Reshaping a nanobody against a Lactococcus DUF2577 protein

The target is a DUF2577 family protein from Lactococcus, possibly just one domain of it, and the binder is a 120-residue nanobody. Every structure and binding effect here is a model prediction, not an experimental finding.

Target sequence: MMKARGGSEQDYSDEVLGTVLSVSPLQIWIDAKQILTEDFLELSALVQENKIHVSLPVSSGGKAEGEITLWRGLQDGDTVRMLRVQKGQRFIVLERT

Starting nanobody: QVQLQESGGGLVQAGGSLRLSCAASGSLDGMNYNGWYRQAPGKEREFVAGIFKSGNTKYADSVKGRFTISRDNDTVYLQMNSLKPEDTAVYYCAALRVTGDSPDGLYEYWGQGTQVTVSS

The predicted pose of the binder on its target:
């Protein structure tokens, strides 16, 4: 059967919400009463801790230095938005909600 | 099989406190998550509070700052302070156990519920 977007019905992506049960090992509980483990998961940059070092000159001739956390990593209890792909064989963890 | 039994419900005036307990017939050892849920008449069951194996906790916005979930080896507790009539519901204890790394290794356990009634 010819399809407008290609692939089978299972090739289409959809949004899945989940709750983090554990971060080590990574386990995400989804509404379908399932647990997703690392083999099924791919984390976006938005759910991985991001810290930057900042060093700015000041008018007195020194530096204002520090570490800024742009966002934290996942923790138990976080709710995440995911994209289900590859016929449910992979889930991309997009962001905390 | 694990069976969960809630206790500590009852009638209390607004502004009062109650402490719910949830005892397991077996050990709570090995549970990945314990939670409290509630159902008011004519409404769907809703999440109240959860505690994860790490000790991290999560609360519904409507109860943050008023309710505290905790757990020891045998019992899960819900301390409910500053109770409001809107908290009136049947409260259910739940537990979640994950076995292995399989998506199909998820087991849910539910208690029978305990009534909490908050009068104005």
């Amino acid at each position: 059967m010819m399809k407008a977007r290609g692939g089978s019905e299972q090739d289409y992506s959809d949004e899945v919400l989940g709750t983090v049960l554990s971060v080590s090992p990574l386990q995400i509980w989804i509404d379908a009463k399932q647990i997703l483990t690392e083999d099924f998961l791919e984390l976006s940059a938005l759910v991985q801790e991001n810290k930057i070092h900042v060093s700015l000159p000041v008018s007195s001739g020194g530096k204002a230095e520090g570490e800024i956390t742009l966002w934290r990593g996942l923790q138990d209890g976080d709710t995440v938005r995911m994209l289900r792909v590859q016929k449910g064989q992979r889930f991309i963890v997009l962001e905390r909600t | 099989q694990v069976q969960l039994q809630e206790s500590g419900g009852g009638l209390v005036q607004a502004g009062g406190s109650l402490r719910l307990s949830c005892a397991a017939s077996g050990s709570l050892d090995g549970m990945n998550y314990n939670g409290w849920y509630r159902q008011a008449p004519g409404k769907e069951r809703e999440f109240v509070a959860g505690i994860f194996k790490s000790g991290n906790t999560k609360y519904a916005d409507s109860v943050k700052g008023r309710f505290t979930i905790s757990r020891d080896n045998d019992t899960v507790y819900l301390q409910m302070n500053s109770l409001k009539p809107e908290d009136t519901a049947v409260y259910y204890c739940a537990a979640l156990r994950v076995t292995g790394d399989s998506p199909d290794g998820l087991y849910e356990y539910w208690g029978q519920g305990t009534q909490v009634t908050v009068s104005s």

Residues are numbered sequentially along each chain, not by an antibody scheme. The starting design uses all three binding loops. In CDR1, Tyr33 rests on target Trp29. In CDR2, Phe52 covers target Thr19, Leu21, Asp76 and Gly77, while Ser54 hydrogen-bonds to that aspartate. CDR3 lies along target strand residues including Trp29, Lys33 and Ile35, and its Glu108 forms a salt bridge with the lysine. Each variant is built on the best design so far, called the baseline.

1. With valine in place of Leu106 in CDR3, the variant is predicted to bind tighter than the baseline. Leucine touches target Lys33 and Gln34, while the shorter valine keeps only Lys33. Elsewhere, binder Asn32 reaches target Leu21, binder Lys58 reaches target Arg5, and binder Pro103 leaves target Phe40. The smaller side chain may let the nanobody settle differently. Val106 is carried forward.

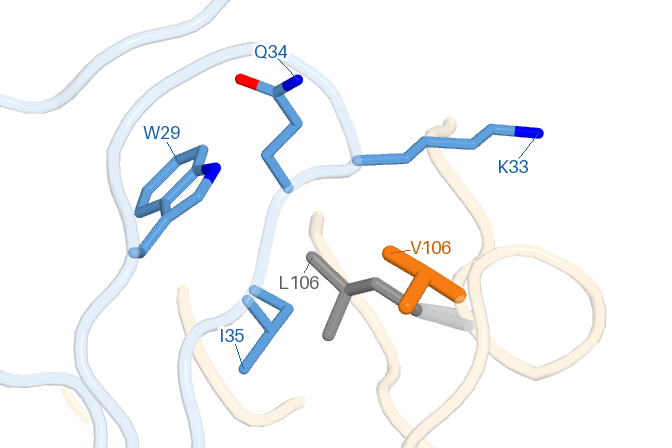
Valine in place of Leu106 near target Lys33 and Gln34, with the old side chain gray, the new one orange and target residues blue. These views use one predicted model apiece and draw its polar contacts as dashes; the description keeps to bonds found in a majority of the models.

2. The binder bearing tyrosine in place of Phe52, isoleucine in place of Val98 and aspartate in place of Glu108 is predicted to fall far short of the baseline. In the baseline, Phe52 covers the patch around target Leu21, Val98 grazes its edge, and Glu108 lies against target Met2 and Lys33. The variant has no reliable pose, so contacts cannot explain why such conservative replacements cost so much.

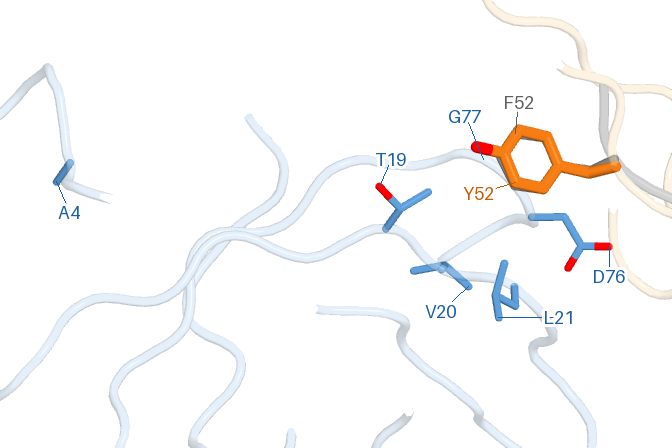
Tyrosine in place of Phe52, near target Thr19, Leu21, Asp76 and Gly77.

3. Isoleucine in place of Val98, phenylalanine in place of Gly105 and aspartate in place of Glu108, all in CDR3, give much weaker predicted binding. Again no dependable pose emerges. Gly105 has no steady target contact to lose, though a bulky ring could restrict a loop that glycine leaves flexible. The Ile98 and Asp108 pair, shared with the previous variant, could equally be responsible.

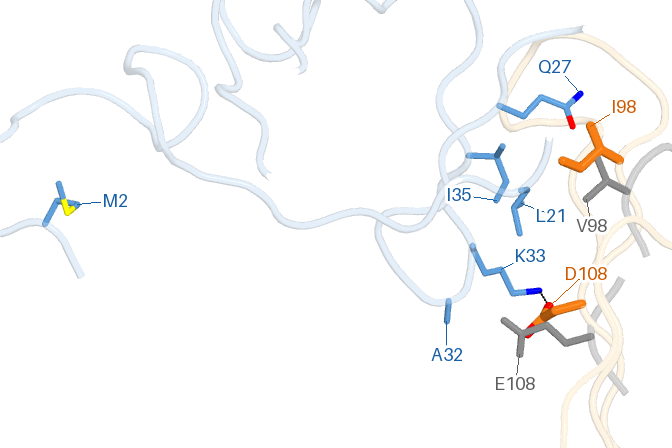
Aspartate in place of Glu108 and isoleucine in place of Val98, near target Leu21, Gln27 and Lys33.

4. With leucine in place of Tyr33, threonine in place of Lys58 and serine in place of Val98, the variant is expected to bind far more weakly. Baseline Tyr33 touches target Ala4 and Trp29, and Lys58 hydrogen-bonds to target Thr79 and the Gly77 backbone. Threonine is probably too short for those bonds, and serine offers less nonpolar surface than valine. With the pose uncertain, no single cause stands out.

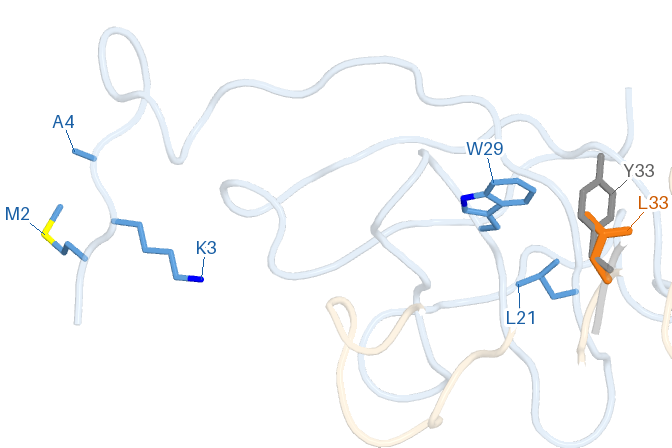
Leucine in place of Tyr33, near target Ala4 and Trp29.

5. The binder bearing tyrosine in place of Phe52, isoleucine in place of Val98 and tyrosine in place of Asp104 is predicted to underperform the baseline. Tyr52 keeps phenylalanine's partners, Ile98 meets target Leu21, Gln27 and Ile35, and Tyr104 reaches target Thr37, where aspartate had no steady contact. However, the pose shifts, pulling binder Asn32 off target Leu21 and binder Tyr33 off target Ala4 and Trp29. Those CDR1 losses may outweigh the gains.

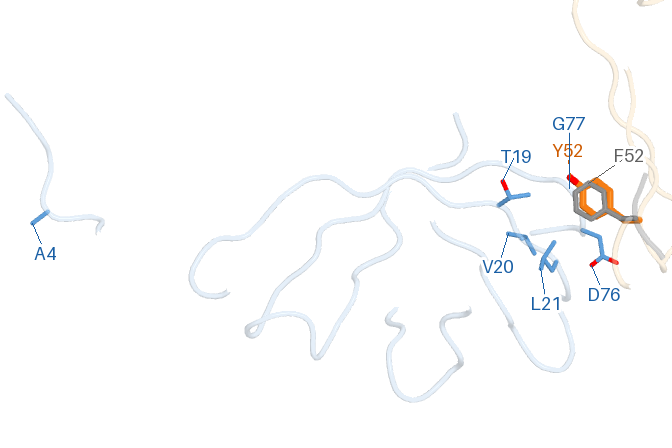
Tyrosine in place of Phe52, beside target Leu21, Asp76 and Gly77.

6. Glutamate in place of Tyr33, tyrosine in place of Phe52 and tyrosine in place of Asp104 give stronger predicted binding. Glu33 gives up target Ala4 and Trp29, Tyr52 holds target Leu21, Asp76 and Gly77, and Tyr104 lays its ring against target Ile35 and Thr37. The pose shifts, and binder Tyr37 leaves target Met2 and Lys3. Binder Asn32 gains a hydrogen bond to the target Leu21 backbone, binder Asn56 gains one to target Asp76, and binder Val98 closes on target Leu21. This new seating may explain the gain, though no replacement is isolated. All three are kept.

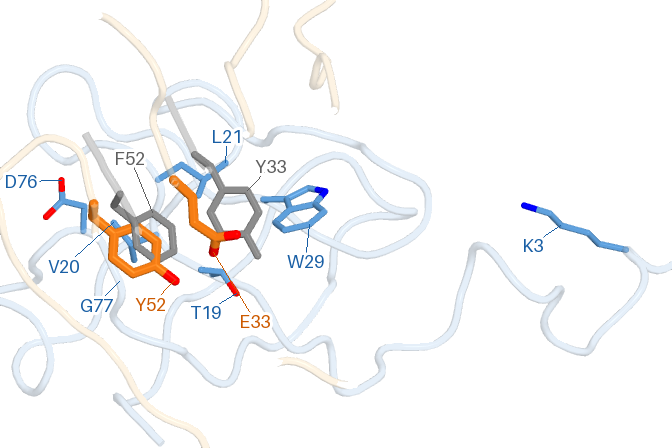
Tyrosine in place of Phe52 and glutamate in place of Tyr33, near target Leu21, Trp29 and Asp76.

7. With phenylalanine in place of Gly105 alone, the variant is predicted to bind more weakly. Like glycine, the ring only brushes target Lys33 and Ile35, so its bulk buys little. Binder Lys58 picks up target Gly77, but that does not explain a loss. The cost may lie in the shape of CDR3.

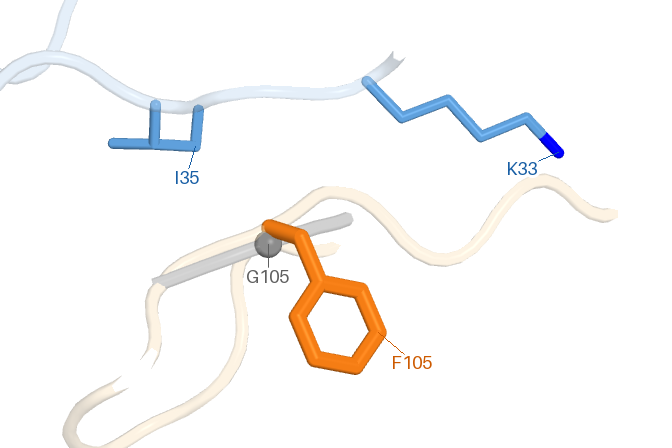
Phenylalanine in place of Gly105, near target Lys33 and Ile35.

8. The binder bearing serine in place of Gly105 is expected to underperform the baseline. The faint contact with target Lys33 and Ile35 is unchanged. Since a small polar side chain and a large nonpolar one both hurt, this position may benefit from backbone angles that glycine adopts most easily.

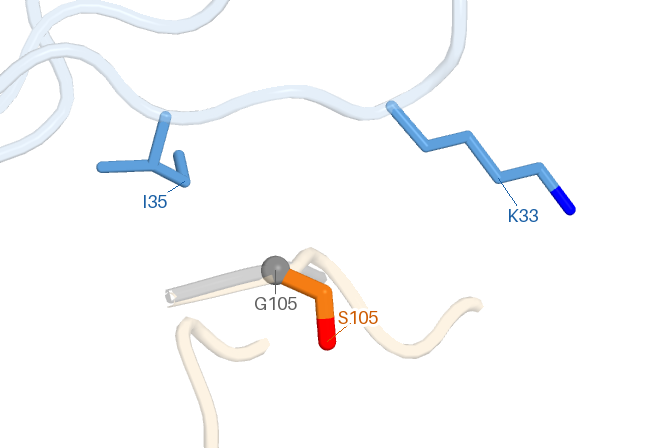
Serine in place of Gly105, near target Lys33 and Ile35.

9. Isoleucine in place of Val98, phenylalanine in place of Gly105 and aspartate in place of Glu108, retried on the current baseline, give far weaker predicted binding. Here baseline Val98 sits against target Leu21, Gln27 and Ile35, while Glu108 just skims target Trp29. The variant cannot be placed with confidence. Phe105 is unfavorable alone, but this drop is larger, suggesting that the combination matters.

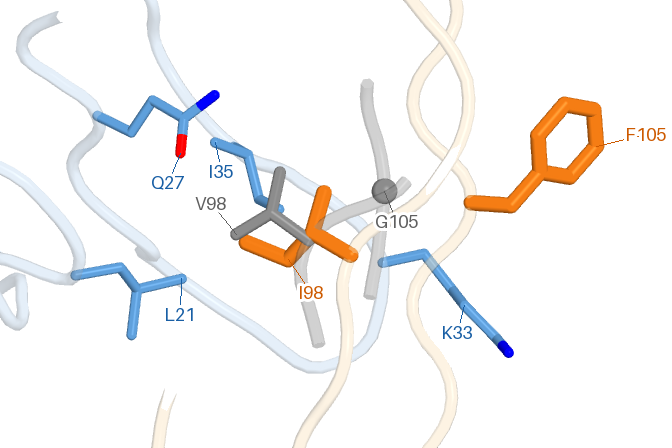
Isoleucine in place of Val98 and phenylalanine in place of Gly105, near target Leu21, Gln27, Lys33 and Ile35.

10. With isoleucine in place of Val98, glutamate in place of Tyr107 and aspartate in place of Glu108, the variant is predicted to bind tighter. Ile98 brings more nonpolar surface to valine's partners, and Asp108 forms a salt bridge with target Lys33 that the baseline lacks. Position 107 has no steady contact either way. Binder Lys58 now touches target Gly77 and pairs with target Asp78, although it also nears the like-charged target Arg72. The salt bridges plausibly help, but Ile98 and Asp108 fared badly in other company, so the credit belongs to the set. All three join the baseline.

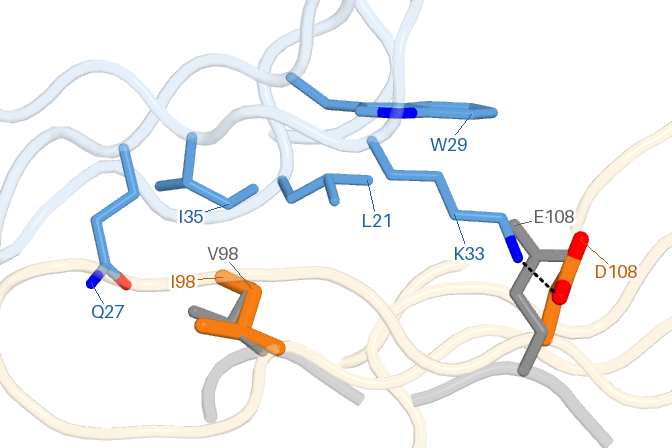
Isoleucine in place of Val98 and aspartate in place of Glu108, near target Leu21, Gln27, Lys33 and Ile35.

11. The binder bearing leucine in place of Asn56 in CDR2 is predicted to perform far below the baseline. Asparagine hydrogen-bonds to both the backbone and the side chain of target Asp76. Leucine is similar in size but its side chain can make neither bond, and the variant finds no convincing pose. This lone replacement suggests that the polar contact is important.

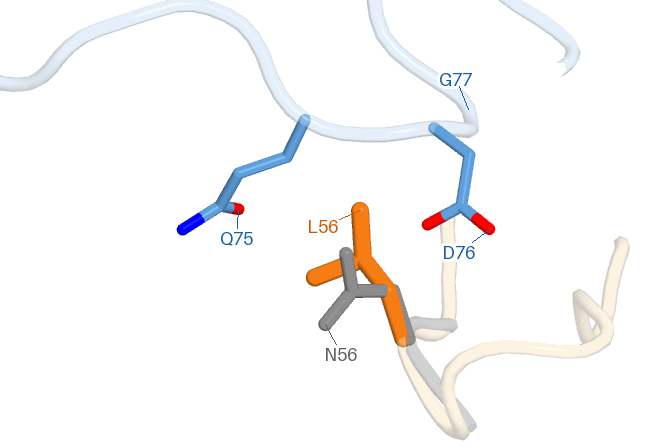
Leucine in place of Asn56, laid onto the earlier design's pose near target Gln75, Asp76 and Gly77.

12. Aspartate in place of Ser54, methionine in place of Tyr104 and serine in place of Gly105 give much weaker predicted binding. Ser54 hydrogen-bonds to target Asp76, whereas Asp54 loses that bonding and puts one negative charge beside another. Met104 still touches target Ile35 and Thr37, and Ser105 stays peripheral. Repulsion is a likely contributor, though Ser105 also hurt on its own earlier.

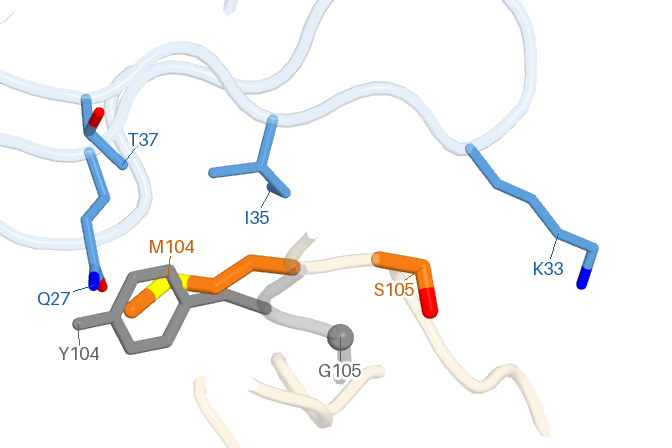
Methionine in place of Tyr104 and serine in place of Gly105, near target Lys33, Ile35 and Thr37.

13. With histidine in place of Tyr52, lysine in place of Ser54 and asparagine in place of Asp108, the variant is expected to bind far more weakly. No trustworthy pose results. Histidine offers a smaller ring to target Leu21, and neutral asparagine cannot keep the salt bridge to target Lys33. Lysine complements target Asp76 in charge but may be too long for serine's spot.

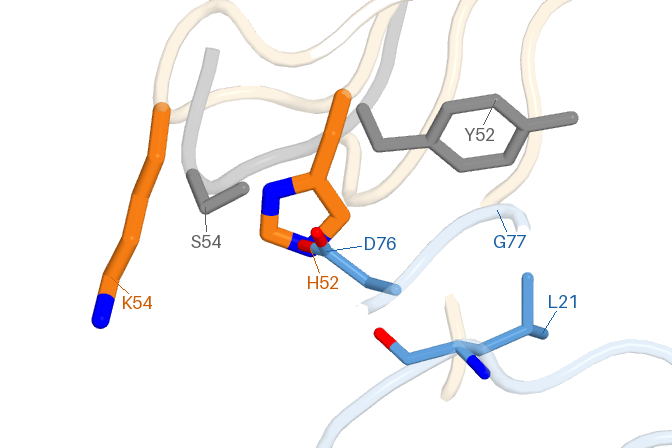
Histidine in place of Tyr52 and lysine in place of Ser54, laid onto the earlier design's pose near target Leu21, Asp76 and Gly77.

14. The binder bearing leucine in place of Tyr52, glutamine in place of Asn56 and asparagine in place of Gly105 is predicted to trail the baseline by a wide margin. Its pose is unresolved, so the reasons are tentative. Leucine removes the flat ring over target Leu21 and Gly77, glutamine may push the amide out of register with target Asp76, and CDR3 loses a flexible glycine.

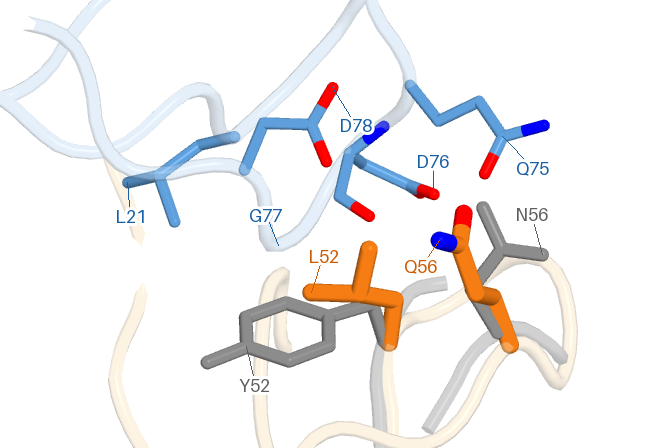
Leucine in place of Tyr52 and glutamine in place of Asn56, laid onto the earlier design's pose near target Leu21, Asp76 and Gly77.

15. Serine in place of Gly100, phenylalanine in place of Gly105 and leucine in place of Val106 leave predicted binding about the same. Position 100 still lacks a steady contact, and Phe105 hardly reaches the target. Leu106 keeps valine's contacts with target Trp29, Lys33 and Ile35 and adds a backbone-to-backbone hydrogen bond with that lysine. This may offset a cost from Phe105, so glycine there is not an absolute requirement. The baseline stays.

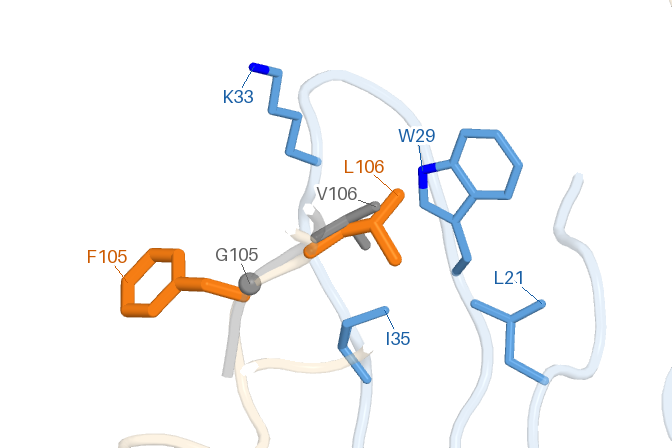
Leucine in place of Val106 and phenylalanine in place of Gly105, near target Trp29, Lys33 and Ile35.

16. With glutamate in place of Tyr52, the variant is predicted to bind far more weakly. Tyrosine spans target Leu21, Asp76 and Gly77, and without it no credible pose appears. In the old seating, glutamate would put a negative charge between a nonpolar leucine and an acidic aspartate, probably a poor match for both.

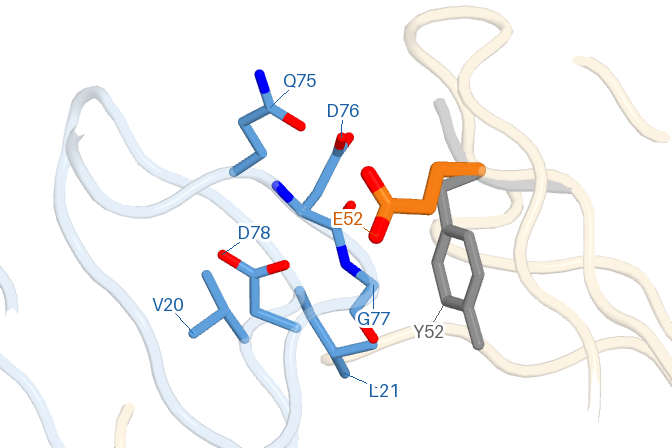
Glutamate in place of Tyr52, laid onto the earlier design's pose near target Leu21, Asp76 and Gly77.

17. The binder bearing phenylalanine in place of Tyr52, valine in place of Ile98 and histidine in place of Tyr104 is expected to underperform the baseline badly. Phe52 keeps tyrosine's partners and adds target Thr19. But Val98 loses target Leu21, and His104 leaves target Thr37 and only grazes target Lys33, Gln34 and Ile35. Binder Asn32 loses its hydrogen bond to the target Leu21 backbone, and binder Lys58 trades its salt bridge for a hydrogen bond to target Thr79. The damage seems spread across the interface.

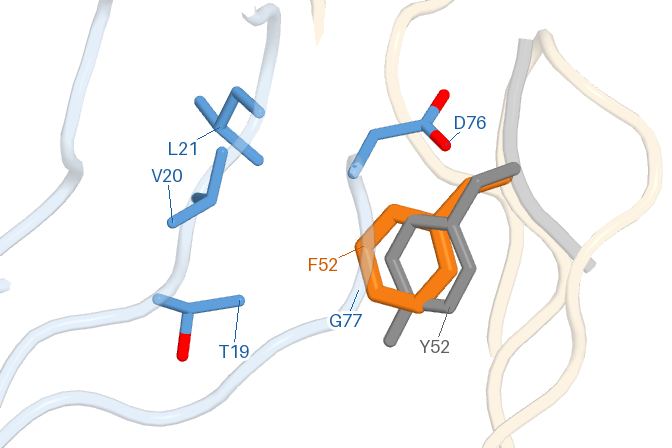
Phenylalanine in place of Tyr52, near target Thr19, Leu21, Asp76 and Gly77.

18. Histidine in place of Tyr52, this time alone, gives far weaker predicted binding. The tyrosine's contacts with target Leu21, Asp76 and Gly77 give way to an uncertain pose. Being aromatic is apparently not enough, and histidine's ring may be too small and polar to cover this patch.

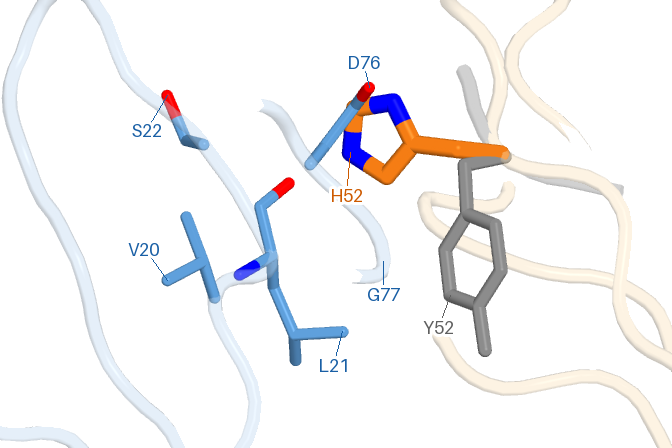
Histidine in place of Tyr52, laid onto the earlier design's pose near target Leu21, Asp76 and Gly77.

19. With serine in place of Asn32, leucine in place of Tyr52 and phenylalanine in place of Tyr104, the variant is predicted to bind much more weakly. It yields no reliable pose. Baseline Asn32 and Tyr52 both hold target Leu21, so shrinking them together may loosen that grip. Phe104 retains a ring that could meet target Ile35, but its effect cannot be separated out.

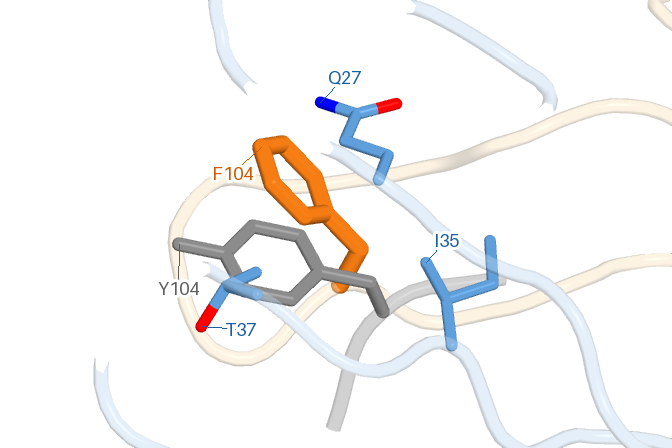
Phenylalanine in place of Tyr104, near target Gln27, Ile35 and Thr37.

The best design overall is variant 10, which differs from the start by Glu33, Tyr52, Ile98, Tyr104, Val106, Glu107 and Asp108. It is predicted to bind far better than the starting nanobody, with moderate confidence in the modelled interface.

Final nanobody: QVQLQESGGGLVQAGGSLRLSCAASGSLDGMNENGWYRQAPGKEREFVAGIYKSGNTKYADSVKGRFTISRDNDTVYLQMNSLKPEDTAVYYCAALRITGDSPYGVEDYWGQGTQVTVSS

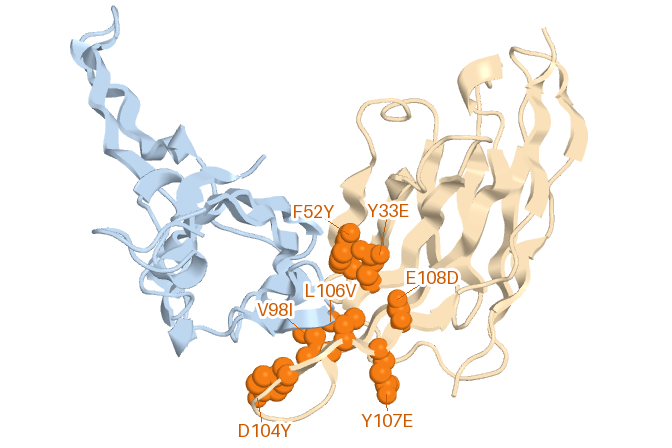
The whole final complex, with the target pale blue, the binder pale orange and side chains that differ from the start as orange spheres.

The predictions favor a binder that holds two neighboring parts of this target. At the loop around target Asp76, they favor small, neutral hydrogen-bonding side chains, binder Ser54 and Asn56, with Lys58 pairing with target Asp78. A large six-membered ring at binder position 52 links that loop to target Leu21, whose backbone bonds to binder Asn32. Tyrosine is the ring in the best design, though it was never compared with phenylalanine in isolation.

Along the target's strands, the predictions favor nonpolar cover from CDR3: Leu96 on target Trp29, Ile98 on target Leu21 and Ile35, Tyr104 on target Ile35 and Thr37, and valine or perhaps leucine at 106. Binder Asp108 supplies a negative charge for target Lys33. Most of these preferences rest on combined replacements and depend on their neighbors. The clearest things to avoid in the binder are glutamate or histidine at 52 and leucine at 56. An acidic residue at 54 also looks unfavorable, and Gly105 is best left alone unless the surrounding loop changes with it.